Q: What is the target, and where does the binder sit?

A: The target is mitochondrial glutaredoxin-2 from Hexacorallia, possibly just one domain of it. A nanobody is modelled against a mostly helical surface with a few loop residues. Every structure and every change in binding described here is computed, not measured.

Q: Here is the target sequence: MAAARAALSFVEKAIKSHNVVVFSKTTCPFCIMAKQTLSEAGIQKMQVYEIETREDGADIQEALKSLTGRSTVPNVFIKGTSIGGGSETAELYQSGRLTEMLQEQGIIK

And here is the starting nanobody: EVQLLESGGGEVQPGGSLRLSCAASGFTVGTVLMSWYRQAPGKQREWVSTIAWDGSTEYAESVKGRFTISRDNAKNTLYLQMSSLRAEDTAVYYCAKWNLDRLGRPIYSPFKYWGQGTLVTVKP

Predicted structure:
Amino acid sequence: MAAARAALSFVEKAIKSHNVVVFSKTTCPFCIMAKQTLSEAGIQKMQVYEIETREDGADIQEALKSLTGRSTVPNVFIKGTSIGGGSETAELYQSGRLTEMLQEQGIIK
Amino acid sequence: EVQLLESGGGEVQPGGSLRLSCAASGFTVGTVLMSWYRQAPGKQREWVSTIAWDGSTEYAESVKGRFTISRDNAKNTLYLQMSSLRAEDTAVYYCAKWNLDRLGRPIYSPFKYWGQGTLVTVKP
């Protein structure tokens, strides 16, 4: 109860406080792809949480499931809205839509 | 030369099951990101599932719990096990190989290599 509420509050604060947030695990291929794709799209500053290195990692995954319907990593947030995992992020980039979203949000030029 | 050949499509009743196969040549399926996509009549091709070289998987929300992506490295074959099929699952299903550099960045020309597709029809 208290741990679950703390994790939810943490996630909600994190995604509001940063333009780009990635919940990640360091060795996950989809997480690596997501972070590389975001960098290629022109993002210079992203807030990354490597949840497997955290004591509250499991609670964070449950909070992500509550907020987005998915507990898996990566979970990529742009201006507080989840755009999905690694495959979805790469699809948005290939189509040009990720670049458009970042420009529309004022995150890149 | 990269080649991908899908099979296993057909007609099935609602609630039924099918297993799709994608025979690959010119590369080893277990060393790359492999995906399934689908395209319903009149719609854009949509992502369904991806499996990475470490065996980890991603699924579109519309298929979670019903579809399972897998591979057999010895047969160099990708699979999609589909269950609890619905009318909205009717589509041509495509196998795809991601074109990534050694740092995991997408290579954009081509971004993916595609198979020819196999038709899945879920009867009303």
């Amino acid at each position: 109860m208290a741990a679950a509420r703390a994790a939810l509050s943490f996630v909600e604060k994190a995604i509001k406080s940063h333009n780009v947030v990635v919940f990640s695990k360091t060795t996950c291929p989809f997480c690596i792809m997501a972070k590389q794709t975001l960098s290629e799209a022109g993002i210079q500053k992203m807030q990354v949480y490597e949840i497997e290195t955290r004591e509250d990692g499991a609670d964070i995954q449950e909070a992500l499931k509550s907020l987005t319907g998915r507990s898996t990593v990566p979970n990529v947030f742009i201006k507080g809205t989840s755009i999905g995992g690694g495959s979805e992020t790469a699809e948005l980039y290939q189509s040009g839509r990720l670049t458009e979203m970042l420009q529309e949000q004022g995150i890149i030029k | 030369e990269v080649q991908l050949l899908e099979s296993g499509g057909g007609e099935v009743q609602p609630g039924g099951s099918l297993r799709l196969s994608c025979a690959a040549s010119g590369f080893t399926v277990g060393t790359v990101l492999m995906s399934w996509y689908r395209q319903a009549p009149g719609k854009q091709r949509e992502w369904v599932s991806t499996i990475a070289w470490d065996g980890s998987t991603e699924y579109a929300e519309s298929v979670k719990g019903r579809f399972t992506i897998s591979r057999d490295n010895a047969k160099n074959t990708l699979y999609l096990q589909m269950s609890s099929l619905r009318a909205e699952d009717t589509a041509v299903y495509y196998c795809a190989k991601w074109n990534l550099d050694r740092l995991g960045r997408p290579i954009y020309s081509p971004f993916k290599y595609w198979g020819q597709g196999t038709l899945v029809t879920v009867k009303p």

Numbering sequentially along each chain, with no antibody scheme, how do they meet?

A: The binder's CDR1 and CDR2 surround target P29 and F30, its framework meets target R70, S87, E88 and E91, and CDR3 reaches target M33, Q36 and the helix from A90 to Q94. Each variant is built on the best design so far, the parent, and compared with it.

Q: What does S56T/R105D do?

A: It is predicted to impair binding. In the parent, CDR2's S56 grazes target P29 and F30, while CDR3's R105 rests against target Q36. The variant cannot be placed reliably, so its contacts offer no explanation.

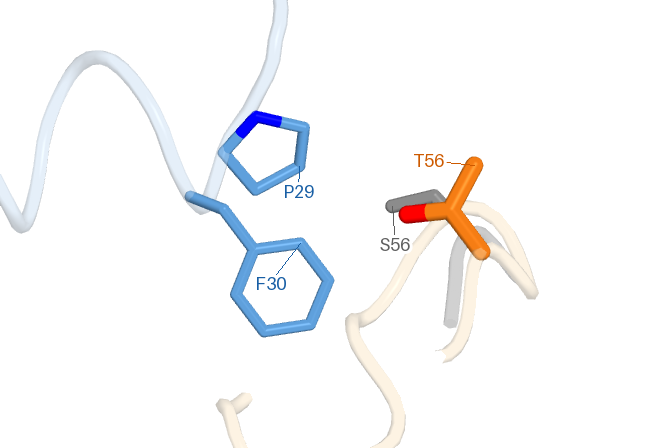
Binder edit S56T beside P29 and F30, with the old side chain gray, the new one orange and target residues blue. Dashes in these pictures mark polar contacts in a single prediction; the text follows the consensus of the predictions, so the two can differ.

Q: And L33F/F111I?

A: This is a predicted gain and becomes the parent. In CDR1, F33 keeps leucine's contacts with target F30 and M33 and adds P29, while CDR3's I111 loses target A90 and only brushes Q94. The larger ring plausibly covers the nonpolar patch better, though neither edit is tested alone.

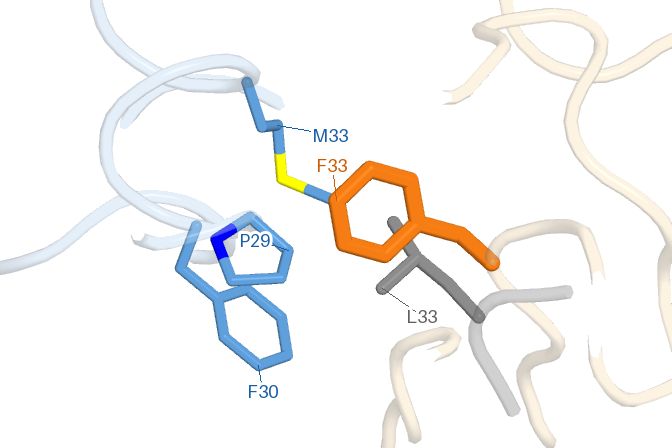
Binder edit L33F with target P29, F30 and M33.

Q: How does W53I/E58A fare?

A: It underperforms badly in silico, with no dependable pose. In the parent's CDR2, W53 lies on target P29, and E58 lies on target F30 while hydrogen bonding to S87. Alanine cannot make those side-chain bonds, but either edit could contribute.

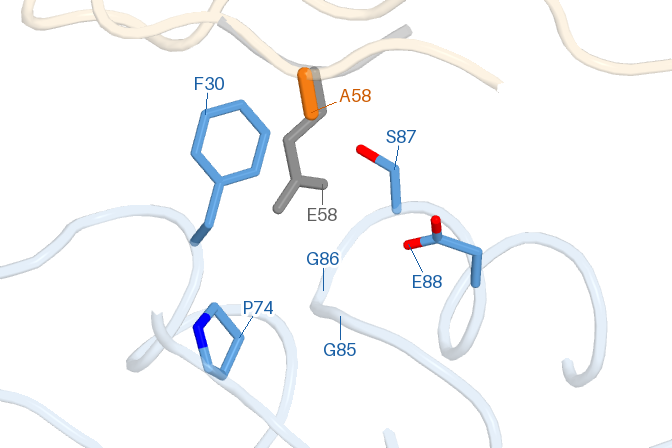
Binder edit E58A with target F30, G86, S87 and E88.

Q: What about P106L/I111F, both in CDR3?

A: The pair is computed to be favorable and is carried forward. Where proline leans on target Q36, L106 hydrogen bonds to it through the backbone and touches target M33. Unlike proline, leucine has a backbone NH and allows more flexibility, which may help. The restored F111 only skims target Q94, as isoleucine does, and binder E58 regains a bond to the target's G86 backbone.

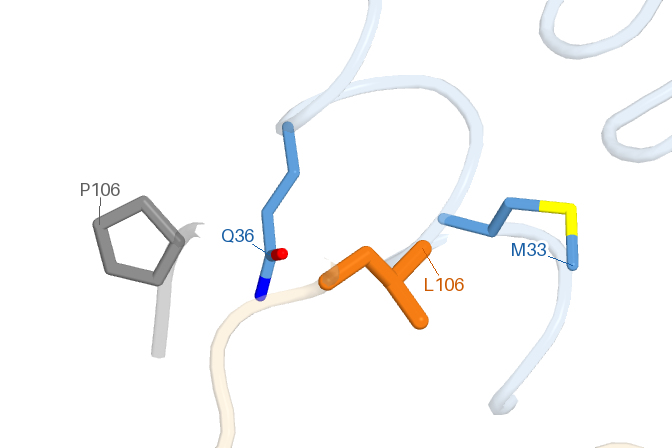
Binder edit P106L with target M33 and Q36, the old binder overlaid on the new pose.

Q: What comes of I51Y/A52M?

A: A large predicted loss. In the parent's CDR2, I51 hardly reaches target F30, while the small A52 fits against target P29 and F30. Bulkier residues may crowd that spot, but there is no trustworthy pose to confirm it.

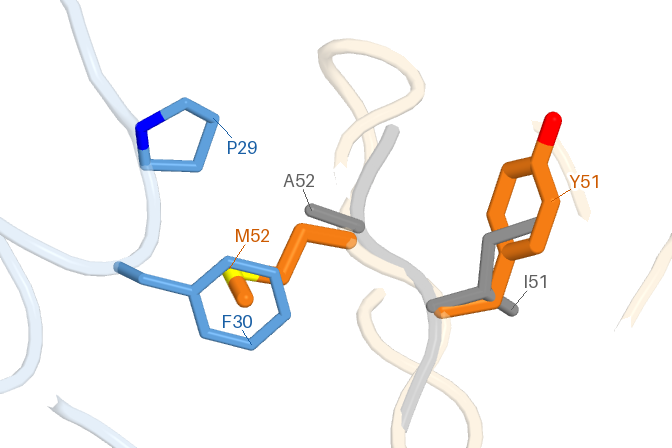
Binder edits I51Y/A52M with target P29 and F30, overlaid on the parent's pose.

Q: And F33L/Y108S?

A: It is computed to be strongly unfavorable. L33 keeps target M33 but loses P29 and F30. CDR3's Y108, which by now lies against target T37, E40 and Y93 and hydrogen bonds to T37, becomes a serine with no lasting contact. The pose shifts, plausibly because two supports shrink together.

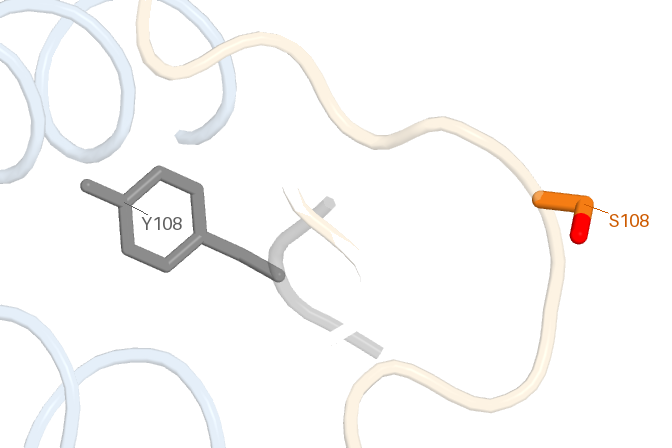
Binder edit Y108S, the old binder overlaid on the new pose, with no target residue near enough to draw.

Q: What happens with E58L/Y108S?

A: Predicted binding falls sharply. L58 touches target F30, M33 and S87, but cannot reproduce glutamate's hydrogen bonds to S87 and the G86 and S87 backbone. S108 again finds no steady partner, the binder shifts, and its framework Y37 loses target E91. The new nonpolar contacts apparently fail to compensate.

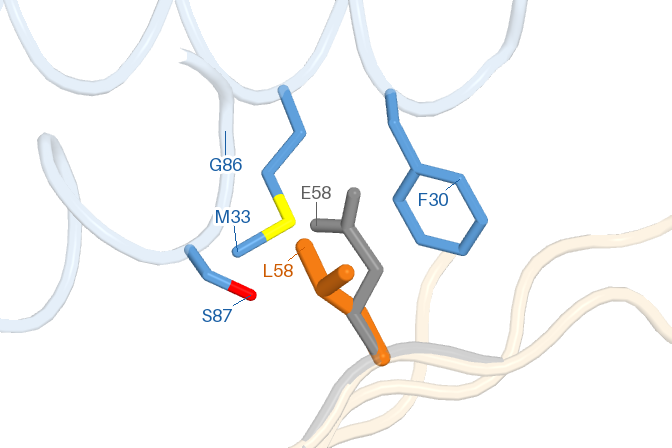
Binder edit E58L with target F30, M33, G86 and S87, the old binder overlaid on the new pose.

Q: How about F33L/L106R?

A: It underperforms by a wide margin in silico. R106 forms a salt bridge with target E40, replacing leucine's contacts with M33 and Q36, while L33 again gives up target P29 and F30. Lost ring packing is a likely contributor, though arginine may share the blame.

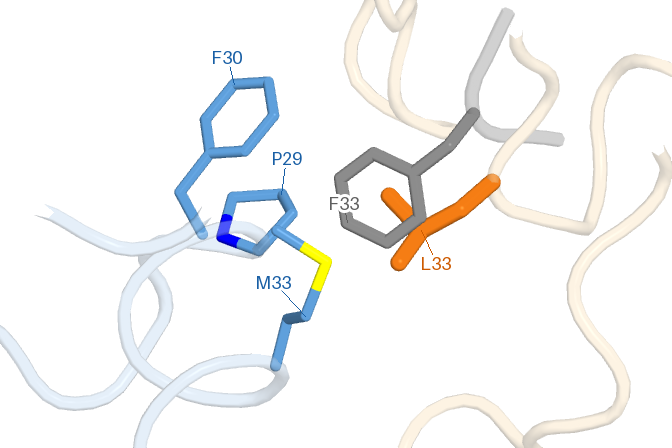
Binder edit F33L with target P29, F30 and M33.

Q: What does D54N/Y108G do?

A: It is predicted to impair binding. CDR2's N54 sits on target P29 just as aspartate does, but glycine retains none of Y108's contacts. That suggests the missing tyrosine is the cost, even though binder K112 picks up a salt bridge with target E91.

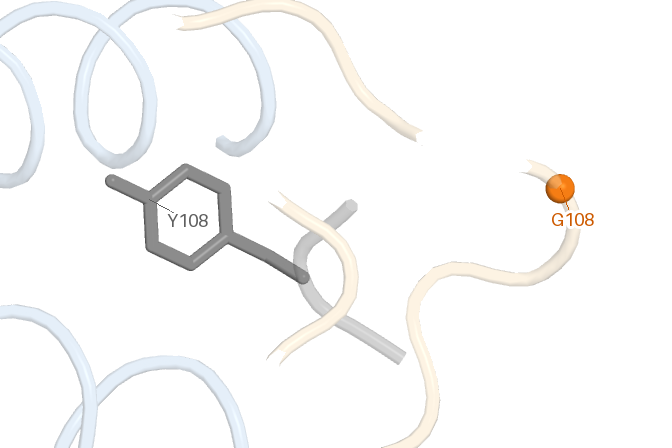
Binder edit Y108G, the old binder overlaid on the new pose, with no target residue in drawing range.

Q: And P110K by itself?

A: It outperforms the parent in silico and replaces it. Neither residue at this CDR3 position holds a steady contact with the target, but nearby binder K112 recovers the salt bridge to target E91 seen in the starting design. The effect seems indirect: removing proline may let the loop settle differently, or added positive charge may suit the target's nearby glutamates.

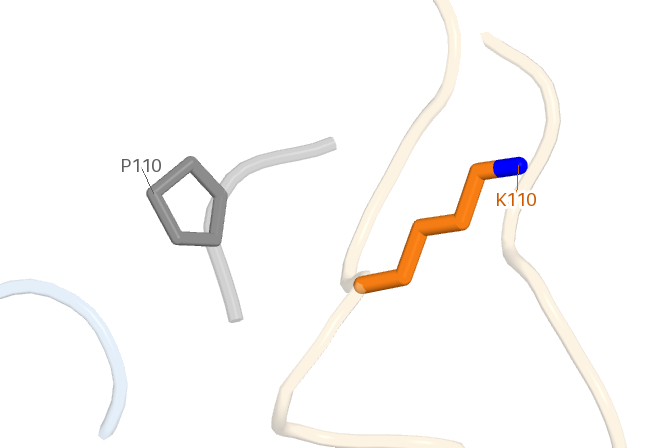
Binder edit P110K, the old binder overlaid on the new pose, with no target residue close enough to show.

Q: How does T57W/Y108Q compare?

A: It is computed to be unfavorable. CDR2's position 57 only grazes target F30 with either residue. Q108 keeps target Y93 but loses tyrosine's packing against Q36, T37 and E40, along with the bonds to T37. A flexible amide seems a poor substitute for a broad ring.

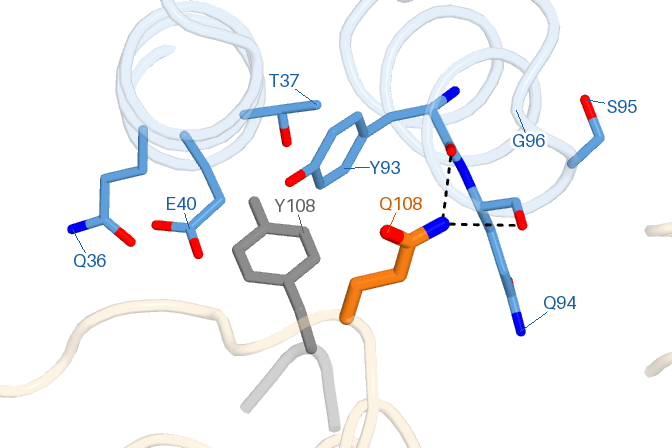
Binder edit Y108Q with target Q36, T37, E40 and Y93.

Q: What about W53V alone?

A: That is a predicted loss, attributable to this one edit. Tryptophan reaches target P29, whereas the shorter valine makes no stable contact. Binder L106 and Y108 also lose their hydrogen bonds to target Q36 and T37, suggesting that this ring helps seat the wider interface.

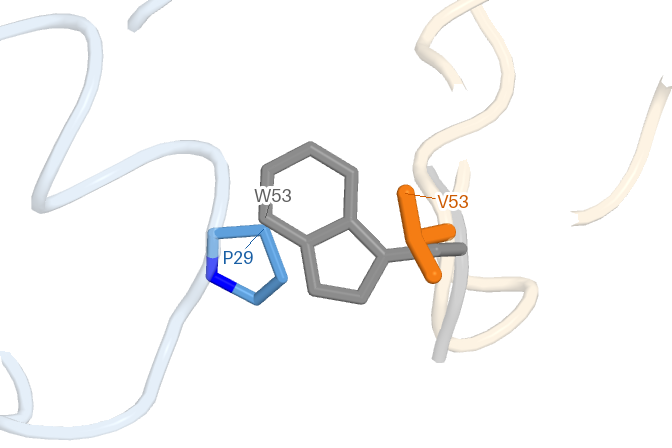
Binder edit W53V with target P29.

Q: And E58R/L106I?

A: It is predicted to impair binding severely. R58 stays on target F30 but bonds to the V73 backbone instead of G86 and S87. I106 loses the backbone bond to target Q36, and binder E61 loses its salt bridge with target R70. Reversing the charge removes a possible repulsion from target E88, yet the lost bonds appear to matter more.

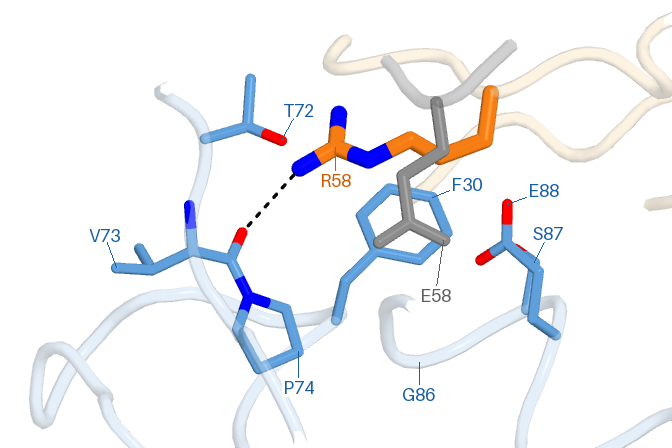
Binder edit E58R with target F30, V73, G86, S87 and E88.

Q: What does F33L/E58L give?

A: A heavy predicted loss. L33 holds only target M33, and L58 lies against target F30, G86 and S87 without hydrogen bonds. The binder moves, and its Y37 parts from target E91. Leucine seems to supply neither the breadth of the ring nor the polarity of the acid.

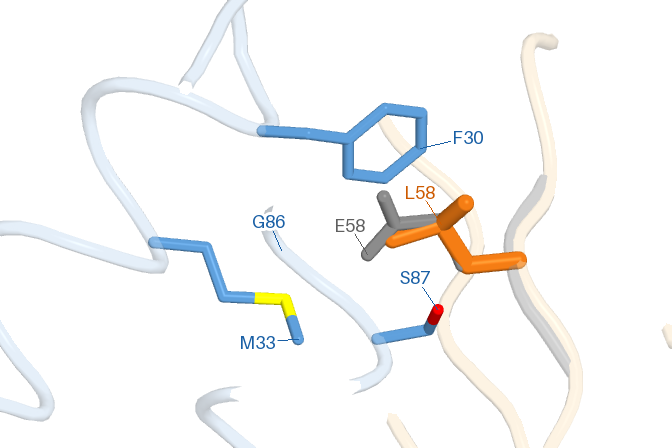
Binder edit E58L with target F30, M33, G86 and S87, the old binder overlaid on the new pose.

Q: How about F33M/S56V?

A: It underperforms greatly in silico. M33 on the binder still touches target P29, F30 and M33, and V56 meets target F30 as serine does, so the local contacts do not explain the result. Farther away, binder E61 loses its bridge to target R70, and binder Y108 its bond to the target's T37 backbone.

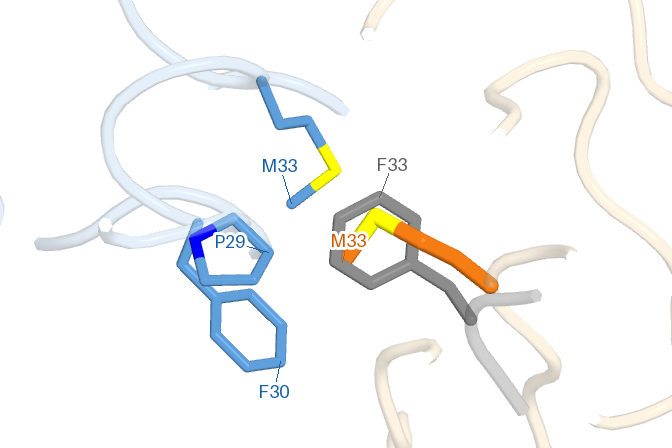
Binder edit F33M with target P29, F30 and M33.

Q: What happens with F33Y/Y108F?

A: Predicted binding is about unchanged, and the parent stays. Both rings keep their packing partners. Y33 adds a hydrogen bond to the target's P29 backbone, while F108 gives up those to target T37. Either the hydroxyls matter little or the two effects cancel.

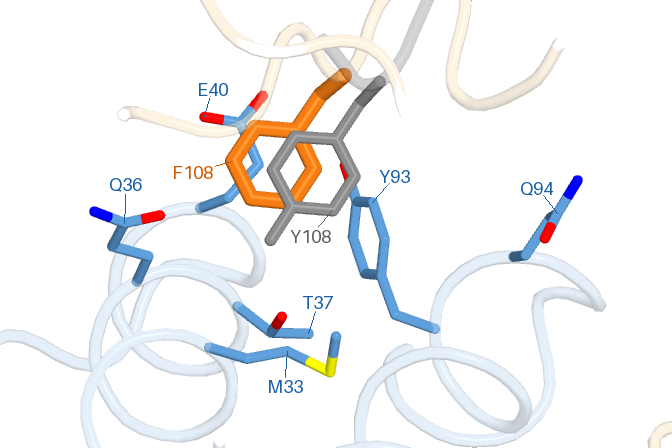
Binder edit Y108F with target Q36, T37, E40 and Y93.

Q: And E58W/W98H?

A: It is computed to be highly unfavorable, and no reliable pose emerges. Tryptophan replaces the hydrogen-bonding carboxylate of E58 with bulk, while histidine is smaller and more polar than CDR3's W98, which rests on target M33 and A90. Their effects cannot be separated.

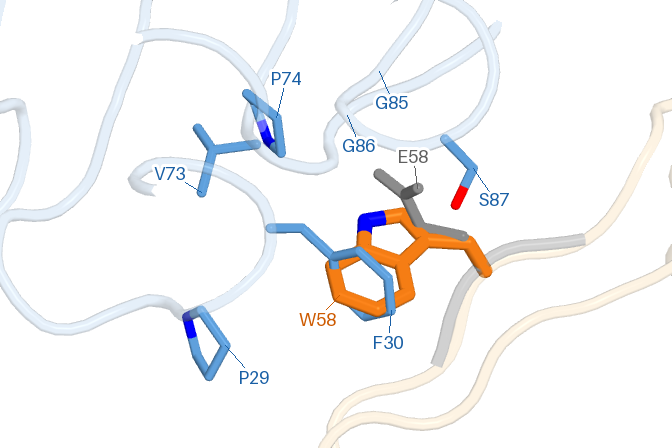
Binder edit E58W with target F30, G86 and S87, overlaid on the parent's pose.

Q: Which design is best overall?

A: The one carrying L33F/P106L/P110K, with position 111 back to phenylalanine. It far outperforms the start in silico, and its interface is predicted with confidence.

Its sequence is: EVQLLESGGGEVQPGGSLRLSCAASGFTVGTVFMSWYRQAPGKQREWVSTIAWDGSTEYAESVKGRFTISRDNAKNTLYLQMSSLRAEDTAVYYCAKWNLDRLGRLIYSKFKYWGQGTLVTVKP

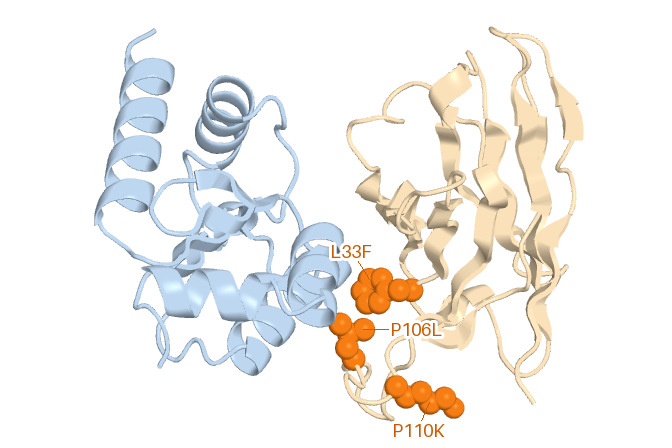
The whole final complex, with the target pale blue, the binder pale orange and side chains that differ from the start as orange spheres.

Q: So what does this target want from a binder?

A: The predictions favor aromatic cover for target P29, F30 and M33: phenylalanine or perhaps tyrosine at binder position 33, and tryptophan at 53, with A52 and W98 retained alongside. They favor glutamate at 58, bonding to target G86 and S87 despite nearby E88, and an aromatic ring at 108 against target Q36, T37, E40 and Y93.

In CDR3 they prefer lysine to proline at 110, and leucine to proline at 106 when paired with F111. The best model also keeps binder Y37 and K112 on target E91, and binder E61 on target R70.

They disfavor variants that remove the rings at 33, 53 or 108, replace E58, or enlarge 51 and 52 together. Only P110K and W53V are tested alone, so the other preferences are inferred from paired edits.